# Varying a minibinder against the MICAL3 calponin-homology domain

A methionine lies among the hydrophobic side chains of one surface helix in the calponin-homology domain of human MICAL3, with acidic residues toward either end. This helix, a neighbouring loop and the domain's amino terminus formed the target site for a 71-residue, three-helix minibinder.

Target sequence: VARSSKLLGWCQRQTDGYAGVNVTDLTMSWKSGLALCAIIHRYRPDLIDFDSLDEQNVEKNNQLAFDIAEKELGISPIMTGKEMASVGEPDKLSMVMYLTQFYEMFK

Starting binder: SIKLSEETRRRARRRIRRLIFENYPAAEKNFPQRFRYLVDIIEKLLRKGFSEDEALEKVIELIKKAIAELQ

Predicted starting complex, target first:
Amino acid sequence: VARSSKLLGWCQRQTDGYAGVNVTDLTMSWKSGLALCAIIHRYRPDLIDFDSLDEQNVEKNNQLAFDIAEKELGISPIMTGKEMASVGEPDKLSMVMYLTQFYEMFK
Amino acid sequence: SIKLSEETRRRARRRIRRLIFENYPAAEKNFPQRFRYLVDIIEKLLRKGFSEDEALEKVIELIKKAIAELQ
């Protein structure tokens, strides 16, 4: 199994130190929306009050991240907060395409 | 309004679907919704001044990078 993913490693480094965020994959680790908010906060801490977030608010957290990323960073969403909340496991290709946009912007 | 032309949209759909299906067949189920989002990306690039061909190629590169990550 390939373990040398540049994207996964980058995501782990960018989210290091964020409470409630432990990135171990590119699917389930992102379901709550906290990991997405952490990446945005890492580079634009003015845009998100990370400490106010509750991991249980899956739809709200993800929609916030998608909206902020689109408005402030020009990163187009590939799904909605409602979709994230309704699926058991996020679609991996969709997550990878979305996260790759962050990686390419900030690497 | 800067929208992707119908001709390029059809070519993009065929080309992107082939790329994804040949490399990640499990993703075919959600292709119509995924394609709509990818067209949104293309159209944002058009608004930034890229040609339709340039915008399509940038999205193709994004998809290839994502597929490489999955392998």
């Amino acid at each position: 199994v390939a373990r040398s993913s540049k994207l996964l490693g980058w995501c782990q480094r960018q989210t290091d130190g964020y409470a409630g965020v432990n990135v171990t994959d590119l699917t389930m680790s992102w379901k709550s929306g906290l990991a997405l908010c952490a990446i945005i906060h890492r580079y634009r801490p003015d845009l998100i009050d990370f400490d106010s977030l509750d991991e249980q608010n899956v739809e709200k957290n993800n929609q916030l991240a998608f909206d902020i990323a689109e408005k402030e960073l020009g990163i187009s969403p590939i799904m909605t907060g409602k979709e994230m909340a309704s699926v058991g496991e996020p679609d991996k290709l969709s997550m990878v395409m979305y996260l790759t946009q962050f990686y390419e912007m900030f690497k | 309004s800067i929208k992707l032309s119908e001709e390029t949209r059809r070519r993009a759909r065929r080309r992107i679907r082939r790329l994804i299906f040949e490399n990640y067949p499990a993703a075919e189920k959600n292709f119509p919704q995924r394609f709509r989002y990818l067209v949104d990306i293309i159209e944002k690039l058009l608004r930034k001044g890229f040609s339709e061909d340039e915008a399509l190629e940038k999205v193709i590169e994004l998809i290839k990078k994502a597929i490489a990550e999955l392998q």

All structures and binding outcomes were computed with a model, and none was measured. Each round made replacements in the incumbent, the best binder up to that point.

## Round 1

With tryptophan in place of Gln33 and phenylalanine in place of Ala66, predicted binding was essentially unchanged. On binder helix 2, Trp33 traded a hydrogen bond to target Glu83 for packing along the target's loop. On helix 3, Phe66 kept alanine's contacts with target Val96 and Met97 and added Val1 and Thr100. However, the binder shifted and lost some packing against target Leu93 and Met97, perhaps cancelling the gains. Neither replacement was kept.

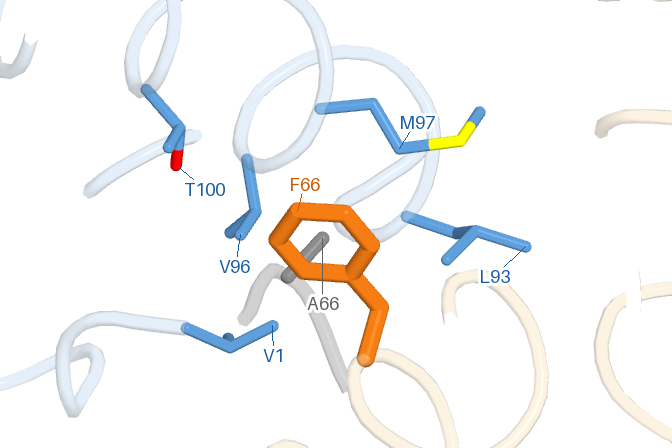
Phenylalanine in place of Ala66, with the old side chain gray, the new one orange, and target residues including Val96, Met97 and Thr100 blue. The close-ups each come from a single predicted structure, whose polar contacts are dashed; only those that persist from model to model count as bonds in the text.

## Round 2

Valine in place of Ile41 and alanine in place of Lys44 slightly improved predicted binding. Both shorter helix 2 side chains only grazed target Ser76, giving up isoleucine's packing, lysine's hydrogen bond and lysine's salt bridge to target Glu70. Meanwhile, binder Tyr37 gained contact with Ser76 and a hydrogen bond to target Gln101, so the trimming may have let its ring settle differently. This variant became the incumbent.

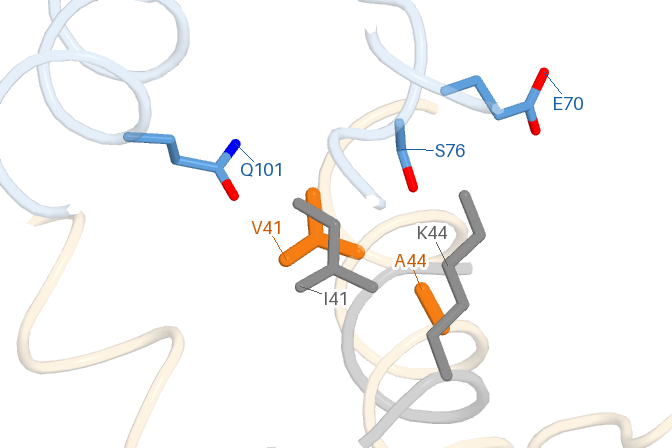
Valine in place of Ile41 and alanine in place of Lys44, with target Glu70, Ser76 and Gln101.

## Round 3

Leucine in place of Gln33 and serine in place of Asp40 left predicted binding about the same. Gln33 had no stable partner in the incumbent, and leucine merely brushed target Ile78, Met79 and Glu83. Position 40 lost its backbone hydrogen bond to target Ser76. Both positions appeared peripheral, and the incumbent stayed.

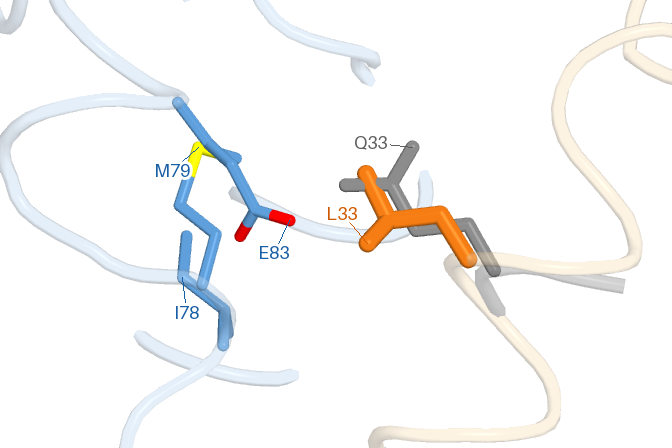
Leucine in place of Gln33, with target Ile78, Met79 and Glu83.

## Round 4

Tryptophan in place of Tyr37, together with leucine in place of Ala66, greatly reduced predicted binding. Tyr37 had lain against target Ser76, Pro77, Ile78 and Met97, and Ala66 against Val96 and Met97. The variant could not be placed reliably on the target and was dropped. Since position 66 had accepted phenylalanine earlier, crowding by the larger ring at 37 seemed the likelier cause.

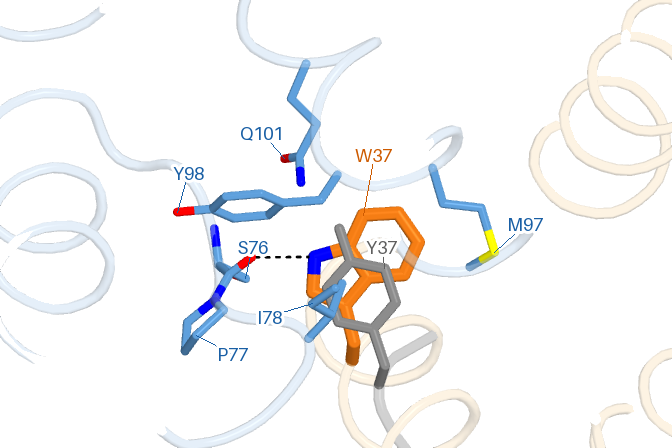
Tryptophan in place of Tyr37, with target residues including Pro77, Ile78 and Met97.

## Round 5

With valine in place of Ile20, methionine in place of Arg36 and lysine in place of Val41, predicted binding was sharply reduced. Position 20, on helix 1, still touched target Leu93, and position 36 still lacked a lasting contact. Lys41 reached target Ser76 and hydrogen-bonded to Gln101, while binder Arg34 moved from target Asp91 and Leu93 toward Ile78 and Glu83. Partly burying the lysine's charge may have been costly, though this was not isolated. The incumbent stood.

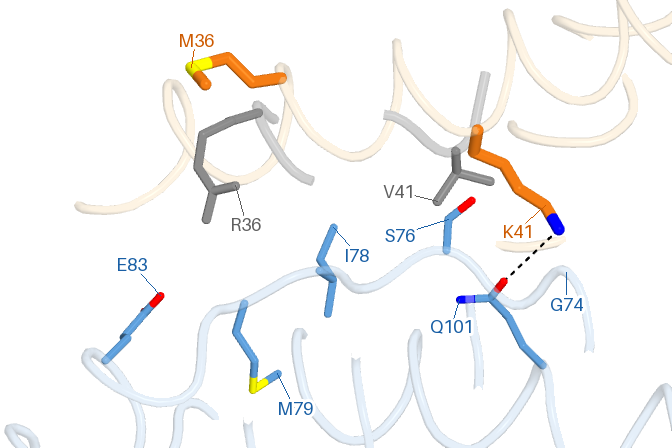
Lysine in place of Val41 and methionine in place of Arg36, with target residues including Ser76, Glu83 and Gln101.

## Round 6

Leucine in place of Val41, methionine in place of Lys65 and glutamine in place of Glu69 reduced predicted binding. Leu41 gained packing against target Ser76 and Ile78. On helix 3, however, Met65 could not keep the salt bridge to target Glu104, and Gln69 lost the hydrogen bond to target Ser5. The binder shifted, suggesting that the two charged residues had helped to align it. All three replacements were discarded.

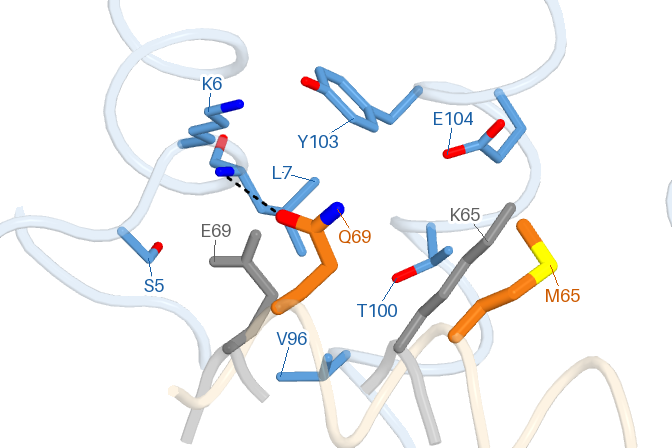
Glutamine in place of Glu69 and methionine in place of Lys65, with target residues including Ser5, Leu7 and Glu104.

## Round 7

Methionine in place of Arg34, the sole replacement, greatly improved predicted binding. From helix 2, arginine had formed a salt bridge with target Asp91 while lying across Leu93 and Met97. Methionine kept both hydrophobic contacts and gave up the bridge. No new contact explained the gain, but this nonpolar patch plausibly preferred a neutral side chain to a charge partly stripped of water. The variant became the incumbent.

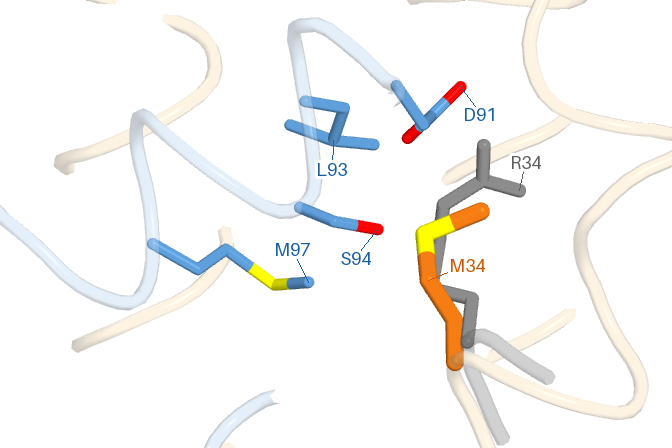
Methionine in place of Arg34, with target Asp91, Leu93, Ser94 and Met97.

## Round 8

With valine in place of Tyr24, isoleucine in place of Met34 and histidine in place of Lys64, predicted binding improved again. Val24, in a binder loop, touched target Leu93 more lightly than tyrosine had, and Ile34 only skimmed the patch that methionine had covered. Position 64 had no steady partner before or after. Binder Arg36 gained a hydrogen bond to the backbone of target Ile78, but otherwise the contacts offered little explanation. All three replacements were carried forward.

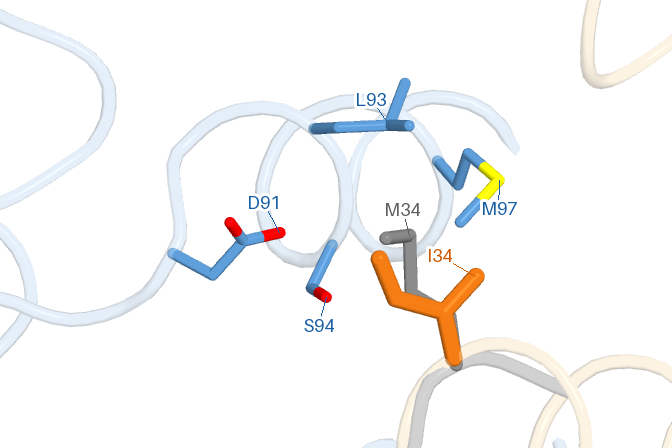
Isoleucine in place of Met34, with target Asp91, Leu93, Ser94 and Met97.

## Round 9

Arginine in place of Ile34, with tyrosine in place of both Val41 and Leu62, strongly reduced predicted binding. Arg34 recovered its salt bridge to target Asp91, and Tyr41 leaned on target Gln101. On helix 3, Tyr62 hydrogen-bonded to the backbone of target Met97 but lost leucine's contact with Gln101, and binder Lys65 lost its bridge to target Glu104. The result fitted a penalty for arginine at 34, although the bulky tyrosines could have contributed. The incumbent was retained.

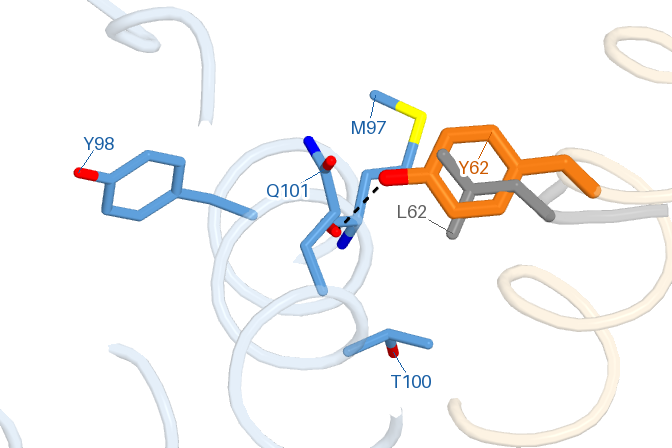
Tyrosine in place of Leu62, with target Met97, Tyr98, Thr100 and Gln101.

## Round 10

Phenylalanine in place of Tyr37 left predicted binding effectively unchanged. Either ring rested against target Ser76, Pro77, Ile78, Met97 and Tyr98, implying that the hydroxyl added little to the aromatic packing. The incumbent kept its tyrosine.

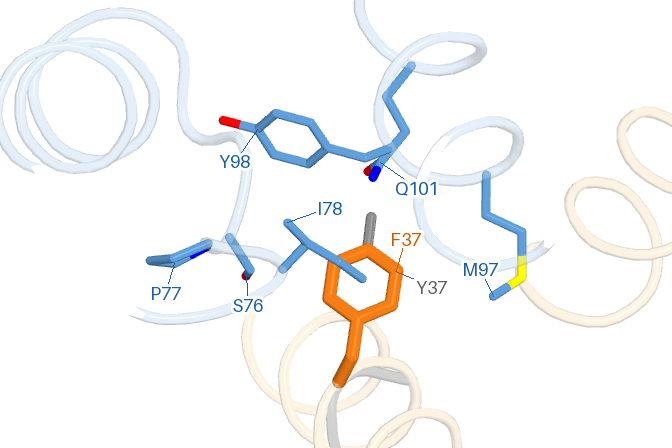
Phenylalanine in place of Tyr37, with target residues including Pro77, Ile78, Met97 and Tyr98.

## Round 11

With isoleucine in place of Tyr37 and methionine in place of both Leu38 and Leu70, predicted binding was greatly reduced. Of the ring's target partners, Ile37 retained only Ile78, and the binder shifted. Met38 still met target Met97, while Met70 kept target Lys92 and Leu93 and added Val96. The missing ring was therefore the most plausible cause. The variant was set aside.

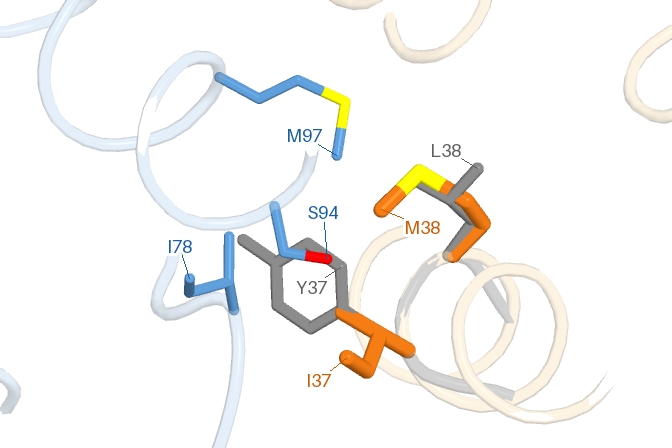
Isoleucine in place of Tyr37 and methionine in place of Leu38, with the old binder overlaid on the new pose beside target Ile78, Ser94 and Met97.

## Round 12

Serine in place of Asp40 and aspartate in place of Glu69 made no appreciable difference to predicted binding. Position 40 went from a faint contact with target Ser76 to a backbone hydrogen bond. Asp69 lost packing against target Leu7 and Val96, but held the bond to Ser5 and added bonds to the backbone of Lys6 and Leu7. Either acid apparently suited the start of that target helix. Neither replacement was adopted.

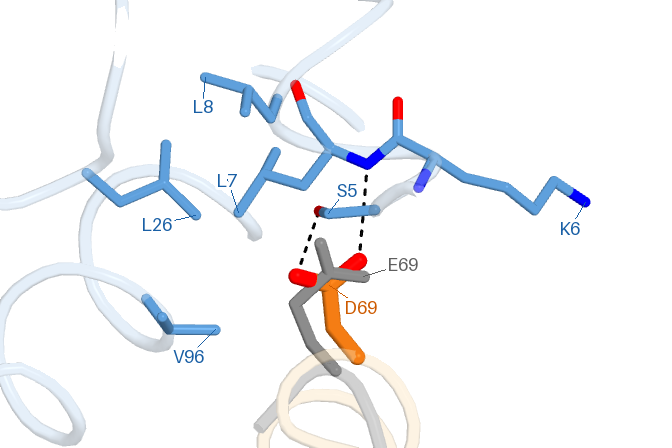
Aspartate in place of Glu69, with target residues including Ser5, Lys6, Leu7 and Val96.

## Round 13

With serine in place of Ala27, predicted binding held about level. This binder loop position kept its contact with target Leu93 and gained a hydrogen bond to Asp91, which may have been worth little in competition with water. Alanine remained.

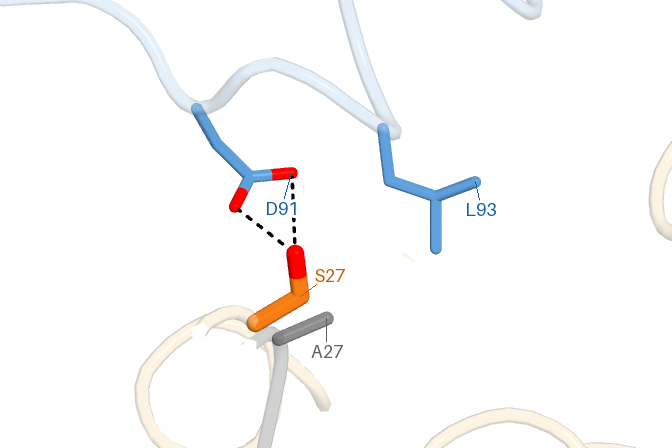
Serine in place of Ala27, with target Asp91 and Leu93.

## Round 14

Tyrosine in place of Arg36 and valine in place of Tyr37 reduced predicted binding by a wide margin. Tyr36 lost arginine's bond to the backbone of target Ile78, and Val37 touched only Ile78. The binder shifted, and its Lys65 parted from target Glu104. As in round 11, a small branched side chain seemed unable to stand in for the ring, though position 36 may have shared the blame. The pair was not kept.

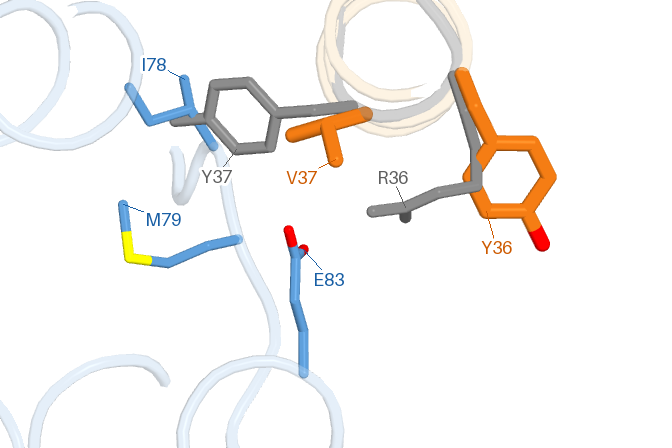
Valine in place of Tyr37 and tyrosine in place of Arg36, with the old binder overlaid on the new pose beside target Ile78, Met79 and Glu83.

## What the predictions favored

The best design came from round 8, with predicted binding greatly improved over the start. It carried Val24, Ile34, Val41, Ala44 and His64.

Final binder: SIKLSEETRRRARRRIRRLIFENVPAAEKNFPQIFRYLVDVIEALLRKGFSEDEALEKVIELIHKAIAELQ

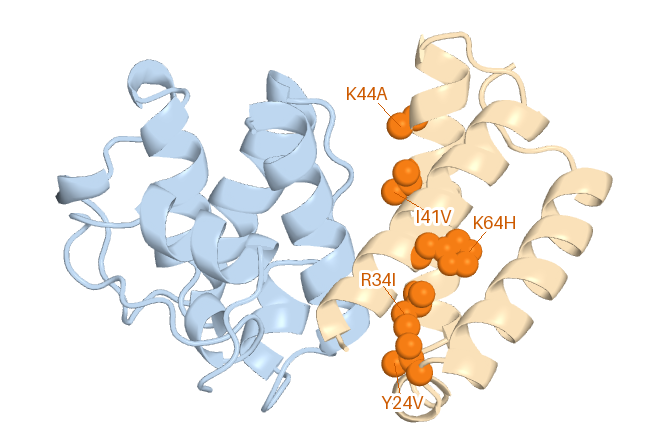
The final complex, with the target pale blue, the binder pale orange and side chains that differ from the start as orange spheres.

The predictions favored tyrosine or phenylalanine at binder position 37, spanning the target's Ser76–Ile78 loop and Met97, and methionine or isoleucine at 34, near target Leu93. Binder Ile20, Ala27, Leu38, Leu62, Ala66 and Leu70 supplied the surrounding hydrophobic packing. At the edges, the favored design paired Lys65 with target Glu104, an acid at 69 with target Ser5, Asn30 with target Asp91, and Arg36 with the backbone of target Ile78. Positions 41 and 44 stayed small.

The clearest thing to avoid was arginine at 34, despite its salt bridge. On the less direct evidence of combined replacements, the predictions also disfavored tryptophan, isoleucine or valine at 37, larger side chains at 41, tyrosine at 62, and neutralizing 65 and 69 together.